# Changing a minibinder against a GreA/GreB domain protein

The target was the transcription elongation factor GreA/GreB C-terminal domain-containing protein from Spirochaetales.

Target sequence: MVANLHLRDYVRLNMEYNIRTFNSHDIKRIRGFLDLATDSKKGERYKSLVRLKNDLAYADIVLPEEMPGNVVTMNSRIRIDNASSKGTEEITLVFPQEADYNQGKVSLLAPLGAALLGCRQGDTVTYIAPGGEVMVKIMEILYQPEANGDFTA

Starting binder: NIEKEAQKAFKKAAKAFDNMSKEELIKALIYFEGASDFYEDLLKSGNLSKKDEKLIELLSNLAFDLQGILAEKIAEKEEQ

Structure prediction before any mutation:
């Protein structure tokens, strides 16, 4: 127990490992989607999903009302800077039922969504797109349900 | 606009799953697994224009989201 807490804090401070944060209300549903999506799958599309699933083992799980306001959560609207694009864009991270890529509603099952979930404002993350790896910086959280008292999102 | 039509078809399919039996849901899941595999093969081919690449990526994302929805509904029926 003590050794695990020390190692985890050491990794956070010295190895630039970014520990993701999830609210306890959504975690079971998130895990369910990831378990299915990564089962027996191959190829580049699934790397971000496998990474997110593995990160669940190290993640901070907090009550929705204790969620820090600078974390990308389900149904958060954020501004990102995509290194391969012509500027910033706004997206909303959603469960698959709410996906609408034409309106910027990106599913957690899309490579971009899987890379962003649970990360913090200011983080730089990567995902695999058809043209190769893409770096994305989380510029601003425009709306986080937890910060606005919406704990059922 | 073909992107808007794809989104409409996605929503229609997801709604239709609410009325399907577990066996029908499994058949749909297998179908969309095949569809997403096909789209991924096209994306890897390197033979697509940038416009077509964006469309196929959209279709791949939507097919994969339908797989997630189907899997969740199948799991719900198994717990009932």
């Amino acid at each position: 127990m003590v050794a695990n807490l020390h190692l985890r804090d050491y990794v956070r401070l010295n190895m630039e490992y970014n520990i993701r944060t999830f609210n306890s209300h959504d975690i079971k549903r998130i895990r369910g989607f990831l378990d299915l999506a990564t089962d027996s799958k191959k190829g580049e599309r699934y790397k971000s999903l496998v990474r997110l699933k593995n990160d669940l083992a190290y993640a901070d799980i907090v009550l929705p009302e204790e969620m820090p306001g600078n974390v990308v959560t389900m149904n958060s609207r954020i501004r990102i800077d995509n290194a391969s694009s012509k500027g910033t864009e706004e997206i909303t991270l959603v469960f698959p039922q709410e996906a609408d890529y034409n309106q910027g509603k990106v599913s957690l099952l899309a490579p971009l969504g899987a890379a962003l979930l649970g990360c913090r404002q200011g983080d730089t993350v990567t995902y695999i797109a058809p043209g190769g790896e893409v770096m994305v910086k989380i510029m601003e959280i425009l709306y986080q349900p937890e910060a606005n008292g919406d704990f059922t999102a | 606009n073909i992107e808007k039509e794809a989104q409409k078809a996605f929503k229609k399919a997801a709604k239709a799953f609410d009325n399907m039996s577990k066996e029908e849901l499994i058949k749909a899941l297998i179908y969309f697994e095949g569809a997403s595999d096909f789209y991924e093969d096209l994306l890897k081919s390197g033979n697509l224009s940038k416009k077509d690449e964006k469309l196929i990526e959209l279709l791949s994302n939507l097919a994969f989201d339908l797989q997630g929805i189907l899997a969740e509904k199948i799991a719900e029926k198994e717990e009932q």

Every structure and outcome here reflects a model's prediction of the interface, not a laboratory measurement.

Mutant 1. With the starting binder as the template (the best design so far), the first change was asparagine 61 to tryptophan, in helix 3. The asparagine had hydrogen-bonded to target Arg45 and rested against Tyr101. The change was expected to leave binding about as it was, and was not kept. Tryptophan gave up the hydrogen bond but covered target Tyr101, Ala110 and Pro111. Binder Asp37 also gained a salt bridge to target Lys41, while binder Phe64 lost touch with target Arg45, so gains and losses may have cancelled.

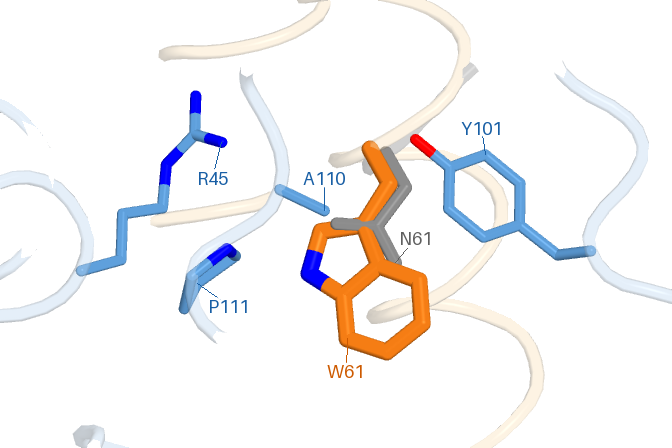
Asparagine 61 to tryptophan, with the old side chain in gray, the new one in orange, and target Arg45, Tyr101, Ala110 and Pro111 in blue. Each close-up shows one of several predicted models, with close polar atoms joined by dashes; a bond that most other predictions lack is treated as absent in the text.

Mutant 2. Aspartate 65 to glutamine replaced a helix 3 residue that hydrogen-bonded to target Tyr101 and Ser107 and lay against Pro96. This mutant probably bound far less strongly than the template. The model could not place it reliably on the target. Glutamine is longer and uncharged, and either difference could have upset the two hydrogen bonds.

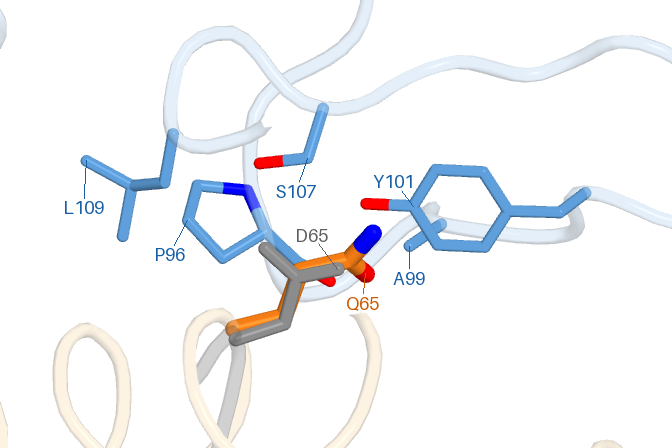
Aspartate 65 to glutamine, overlaid on the template's pose, with target Pro96, Ala99, Tyr101, Ser107 and Leu109.

Mutant 3. Next came glutamate 72 to aspartate, farther along helix 3. The glutamate had formed a salt bridge with target Arg29, hydrogen-bonded to Gln97 and leaned on Phe33. The result was predicted to be a much looser binder than the template, and no convincing complex emerged. Aspartate keeps the charge but is one carbon shorter, which suggests that reach mattered.

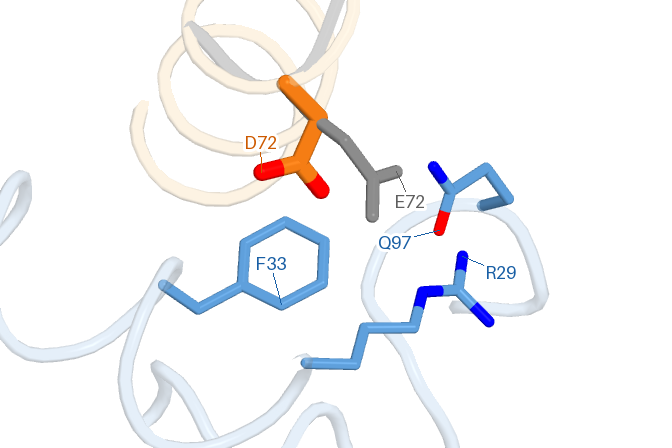
Glutamate 72 to aspartate, overlaid on the template's pose, with target Arg29, Phe33 and Gln97.

Mutant 4. Alanine 71 to tryptophan enlarged a helix 3 residue whose only partner had been target Leu36. The change helped predicted binding, and this mutant became the template. The new rings spread across Phe33, Leu36 and Ala37 on a target helix, probably burying nonpolar surface that alanine's methyl group could not cover.

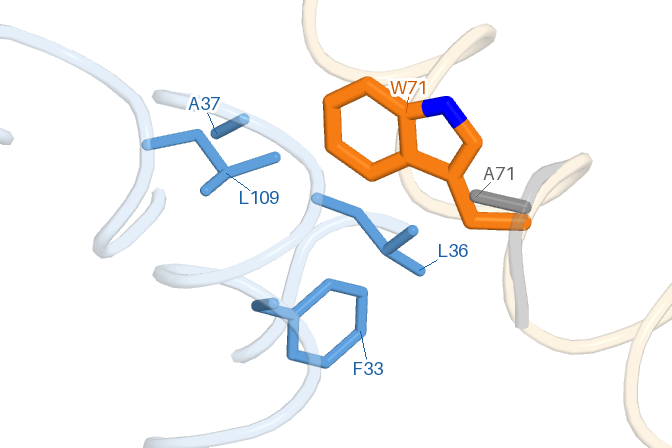
Alanine 71 to tryptophan beside target Phe33, Leu36, Ala37 and Leu109.

Mutant 5. Three changes came together: glutamine 7 to tyrosine, asparagine 61 to glutamate and phenylalanine 64 to asparagine. From helix 1, Gln7 had hydrogen-bonded to the backbone of target Ala99 and touched Asp100. In helix 3, Asn61 had met target Arg45 and Tyr101, while Phe64 nestled among target Ala37, Arg45, Tyr46, Leu49 and Leu109. Per the model, the trio probably impaired recognition severely. There was no dependable structure to interpret, and this mutant alone could not show which change was responsible.

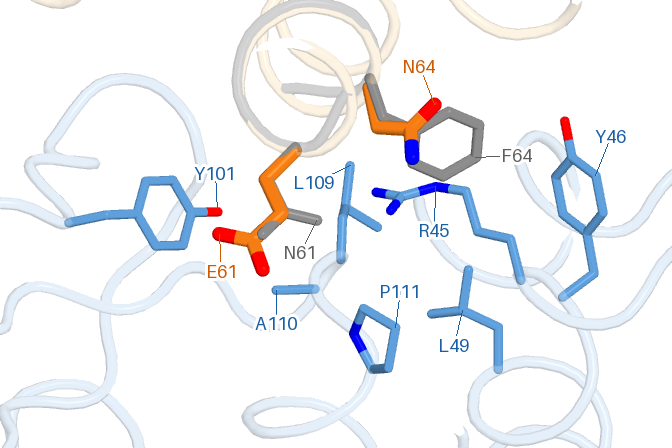
Phenylalanine 64 to asparagine and asparagine 61 to glutamate, overlaid on the template's pose, with target Arg45, Tyr46, Leu49, Tyr101 and Leu109.

Mutant 6. This mutant combined leucine 43 to isoleucine in helix 2 with leucine 62 to phenylalanine and aspartate 65 to glutamate in helix 3. The leucines had touched target Pro130 and Tyr101, respectively, and the aspartate had hydrogen-bonded to Tyr101 and Ser107. The model estimated that the set greatly diminished binding, and it settled on no clear arrangement. Lengthening binder residue 65 was a plausible cause, as in mutant 2, though the other changes could not be excluded.

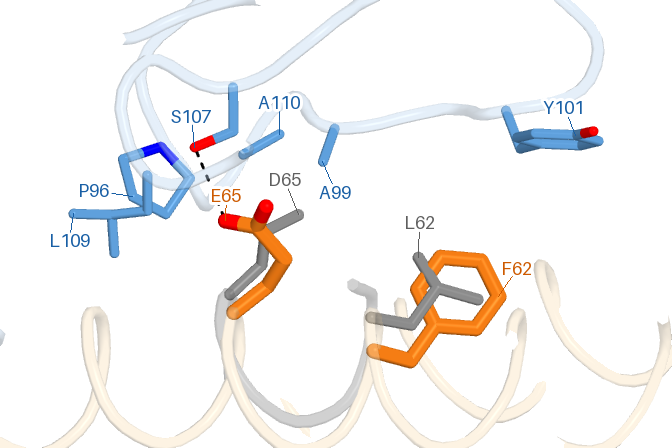
Aspartate 65 to glutamate and leucine 62 to phenylalanine near target Pro96, Ala99, Tyr101, Ser107, Leu109 and Ala110.

Mutant 7. Asparagine 61 to glutamate was now made alone, replacing the amide that met target Arg45 and Tyr101. It was expected to weaken binding sharply, and the binder's placement became uncertain. Despite the nearby arginine, a charge may have been costly to bury beside target Tyr101 and Ala110. This change could have been enough to sink mutant 5.

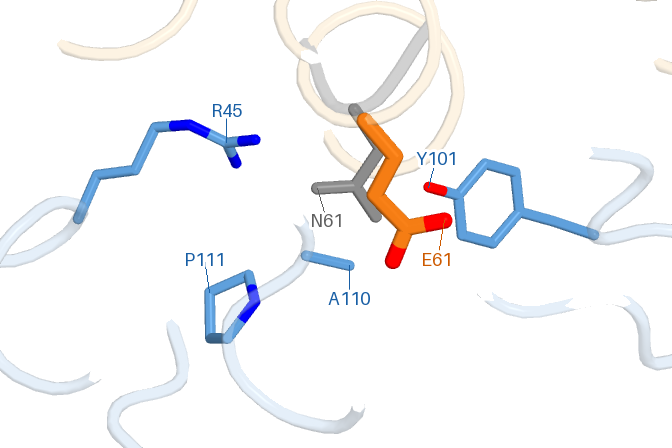
Asparagine 61 to glutamate, overlaid on the template's pose, with target Arg45, Tyr101, Ala110 and Pro111.

Mutant 8. Asparagine 61 to leucine swapped the same partner of target Arg45 and Tyr101 for a nonpolar residue of similar size. The mutant probably bound about as strongly as the template, which stayed in place. Leucine lost the hydrogen bond but lay against target Tyr101 and Ala110, apparently an even trade, much as with tryptophan.

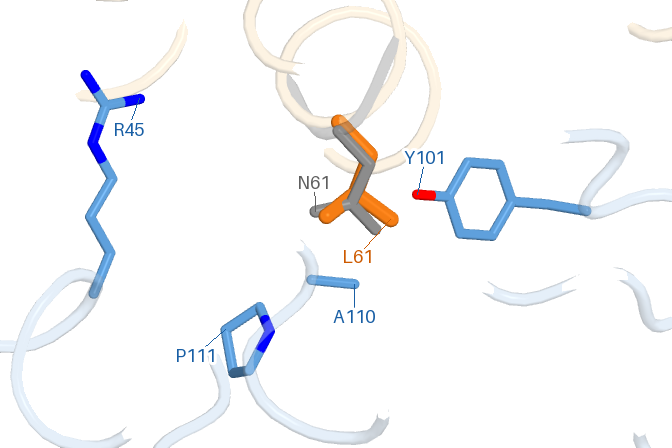
Asparagine 61 to leucine among target Arg45, Tyr101, Ala110 and Pro111.

Mutant 9. Glutamate 33 to glutamine removed a charge from a helix 2 residue that had no consistent contact with the target. The resulting binder was predicted to be far looser than the template, with no well-defined docking position. The contacts did not explain this, although longer-range attraction to basic target residues such as Lys41 might have contributed.

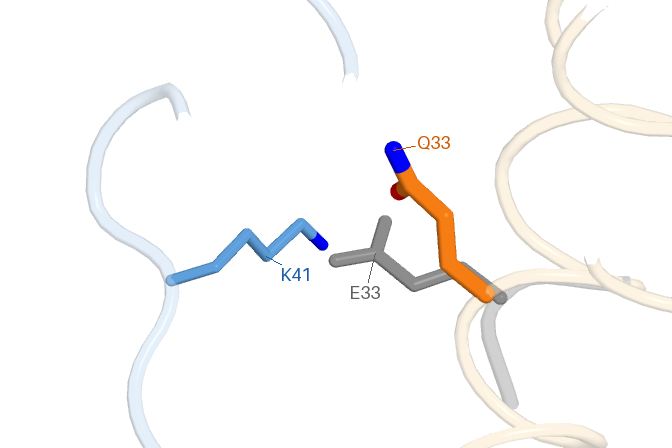
Glutamate 33 to glutamine, overlaid on the template's pose, with target Lys41.

Mutant 10. Glutamate 40 to tryptophan, leucine 43 to isoleucine and phenylalanine 64 to aspartate were made together. In the template's helix 2, Glu40 only grazed target Gly43, Glu44 and Arg45, and Leu43 touched target Pro130. Binder Phe64 occupied the patch around target Leu49 and Leu109. The combination was roughly neutral for predicted binding and was not kept. Trp40 lay against target Arg45, Ala129 and Pro130, Ile43 stayed on that proline, and Asp64 formed a salt bridge with the arginine. Binder Ser36 and Asp37 gained hydrogen bonds to target Arg45 and Tyr46, respectively, while binder Asn61 lost its own. The new contacts may have offset the missing phenyl ring.

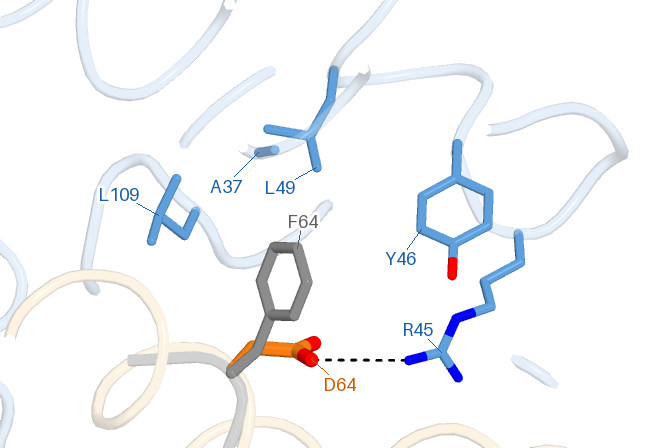
Phenylalanine 64 to aspartate amid target Ala37, Arg45, Tyr46, Leu49 and Leu109.

Mutant 11. Glutamate 40 to aspartate shortened the side chain that brushed target Gly43, Glu44 and Arg45. Per the model, it probably left recognition intact, and the template was unchanged. Aspartate made a salt bridge with target Arg45, but such pairs often yield little at a surface, where water competes for both charges.

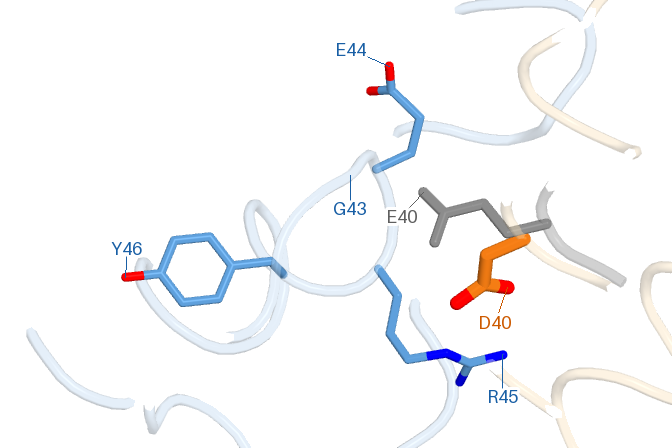
Glutamate 40 to aspartate beside target Gly43, Glu44, Arg45 and Tyr46.

Mutant 12. Glutamate 3 to aspartate altered a residue early in helix 1 that shared a backbone hydrogen bond with target Asn102. The model estimated that binding was greatly diminished, and it offered no trustworthy complex. Aspartate has less reach and favors helices less than glutamate does, but that single contact did not readily explain so large an effect.

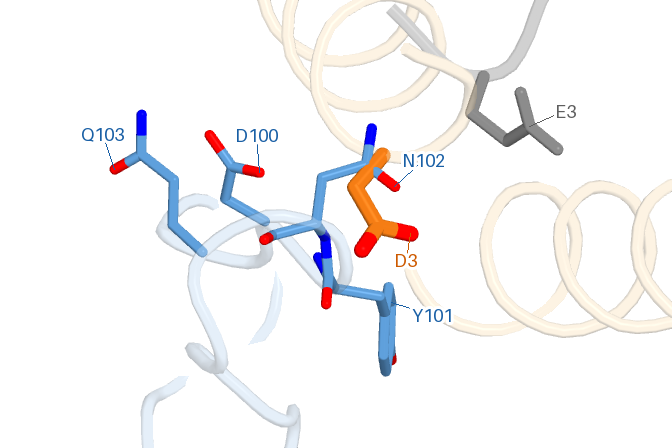
Glutamate 3 to aspartate, overlaid on the template's pose, with target Asp100, Tyr101, Asn102 and Gln103.

Mutant 13. Glutamate 40 to aspartate returned alongside two helix 3 changes, glutamate 57 to tyrosine and leucine 58 to phenylalanine. The old residues had, respectively, skimmed the target around Arg45, touched Pro130 and touched Tyr101. The set was expected to improve binding, and all three changes entered the template. Asp40 paired with target Arg45, Tyr57 rested on target Pro130, and Phe58 reached both target Tyr101 and Asn102. Aromatic rings pack well against proline and tyrosine. Since Asp40 alone had been neutral, the rings probably contributed, though neither was tested separately.

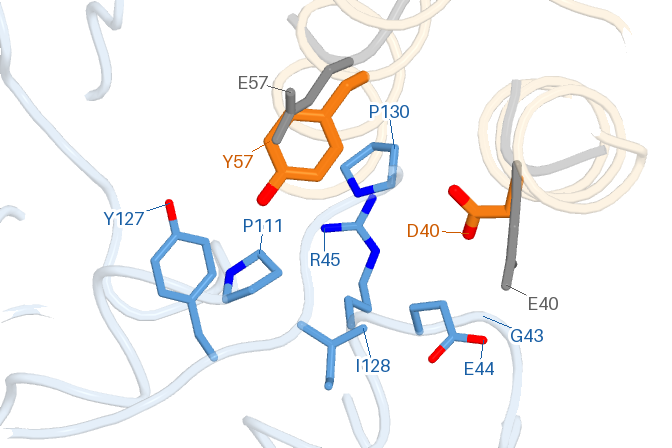
Glutamate 57 to tyrosine and glutamate 40 to aspartate with target Gly43, Glu44, Arg45, Pro111, Tyr127, Ile128 and Pro130.

Mutant 14. The changes were glutamate 3 to phenylalanine, leucine 29 to lysine and leucine 59 to lysine. Binder Glu3 now only brushed target Asn102, and the leucines, in helices 2 and 3, had no lasting target contact. The mutant probably bound far less strongly. None of the new residues engaged the target steadily, the binder shifted, and its Asp65 lost contact with target Ala99. The lysines might have disturbed the binder's own packing, but their effect was not isolated.

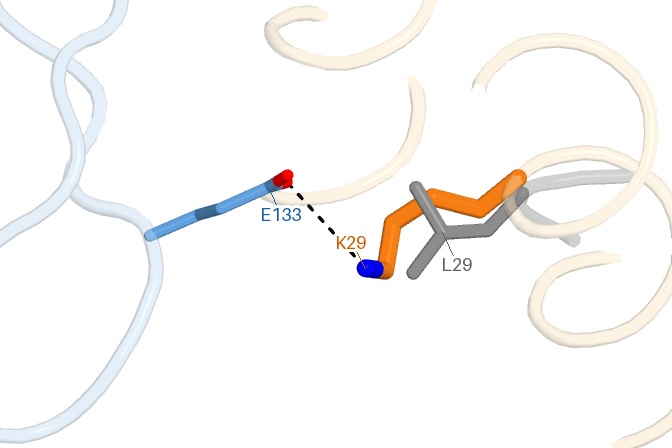
Leucine 29 to lysine, with the template overlaid on the mutant's pose, near target Glu133.

Mutant 15. Asparagine 61 to leucine was repeated on the newer template, where the asparagine still met target Arg45 and Tyr101. The result was predicted to be about as tight a binder as the template and was not adopted. Leucine again traded the hydrogen bond for contact with target Ala110 while staying on Tyr101, suggesting that the bond was replaceable.

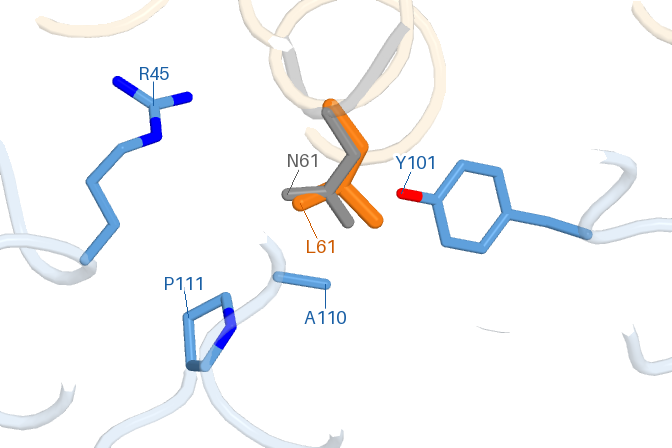
Asparagine 61 to leucine beside target Arg45, Tyr101, Ala110 and Pro111.

Mutant 16. Glutamate 3 to phenylalanine was made alone, at the residue that lightly touched target Asn102. The change hurt predicted binding badly. Phenylalanine likewise only skimmed that asparagine, and binder Asp65 again lost contact with target Ala99. Mutant 14 therefore may not have needed its lysines to fare poorly, though these small contact differences left the size of the loss unexplained.

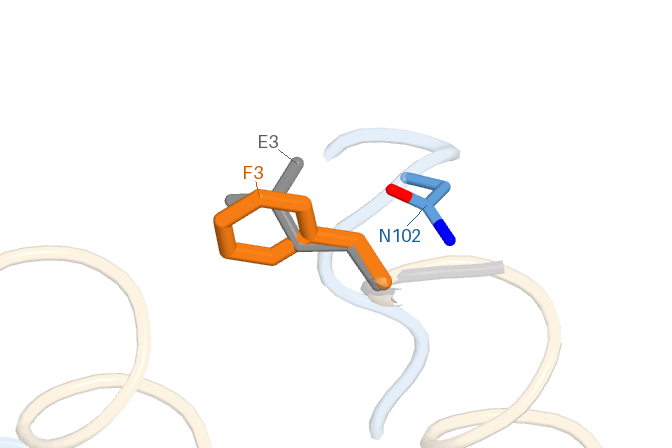
Glutamate 3 to phenylalanine next to target Asn102.

Mutant 17. Aspartate 40 to asparagine neutralized the helix 2 residue that formed a salt bridge with target Arg45. Per the model, it probably impaired recognition severely, leaving no reliable bound structure. The two side chains have similar shapes, which pointed to charge mattering in this template. Uncharged tryptophan had been tolerated in mutant 10, but there it added packing, and binder Asp64 supplied another acid for the arginine.

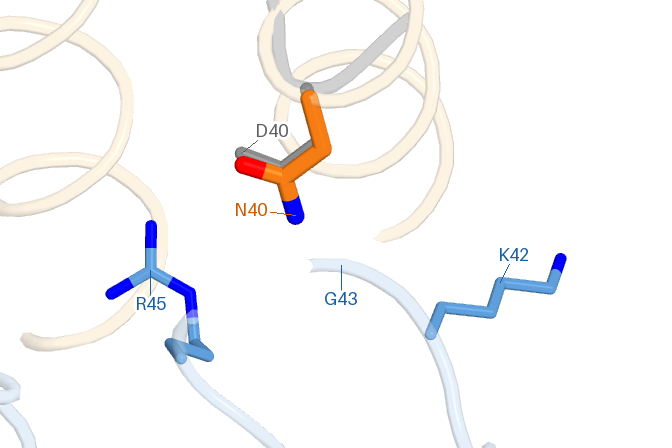
Aspartate 40 to asparagine, overlaid on the template's pose, with target Lys42, Gly43 and Arg45.

Mutant 18. Glutamate 3 to phenylalanine was joined by serine 60 to methionine and asparagine 61 to leucine. The glutamate had grazed target Asn102, both helix 3 residues had hydrogen-bonded to target Arg45, and the asparagine also touched Tyr101. The model estimated that binding fell steeply, and it could not position the binder with confidence. The position 3 change may have sufficed, given mutant 16, though removing both hydrogen-bonding side chains could have added to the cost.

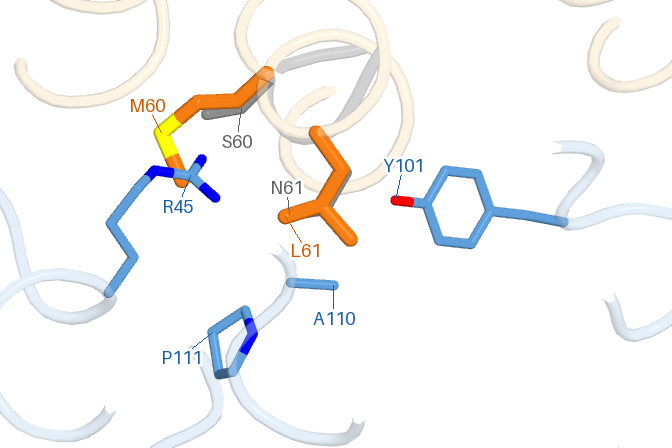
Asparagine 61 to leucine and serine 60 to methionine, overlaid on the template's pose, with target Arg45, Tyr101, Ala110 and Pro111.

The best design overall was mutant 13, which carried alanine 71 to tryptophan, glutamate 40 to aspartate, glutamate 57 to tyrosine and leucine 58 to phenylalanine. Its interface was modelled with confidence, and it was predicted to bind far better than the starting binder.

Final binder: NIEKEAQKAFKKAAKAFDNMSKEELIKALIYFEGASDFYDDLLKSGNLSKKDEKLIYFLSNLAFDLQGILWEKIAEKEEQ

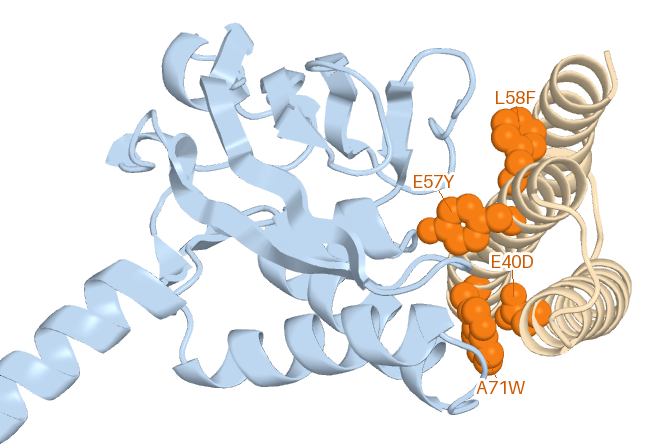
The final complex, with the target in pale blue, the binder in pale orange and the side chains that differ from the start as orange spheres.

Against this target, the predictions favored a binder that made most of its contacts through helix 3, with acids of particular lengths. The short Asp65 suited target Tyr101 and Ser107, and the longer Glu72 reached target Arg29. Target Arg45 appeared to want an acidic partner too, supplied by binder Asp40. Around these, the predictions favored aromatic rings on nonpolar surfaces: Trp71 against target Leu36 and, tested only as part of a set, Tyr57 on target Pro130 and Phe58 on target Tyr101.

Binder position 61 accepted asparagine, leucine or tryptophan, but not glutamate. Binder Phe64 covered a broad patch, yet could be replaced in one combination that brought new contacts. The predictions argued against lengthening the binder's Asp65, shortening its Glu72 or simply neutralizing its Asp40. They also favored keeping binder Glu3 and Glu33, where every substitution tried was costly even though these residues made little or no contact with the target.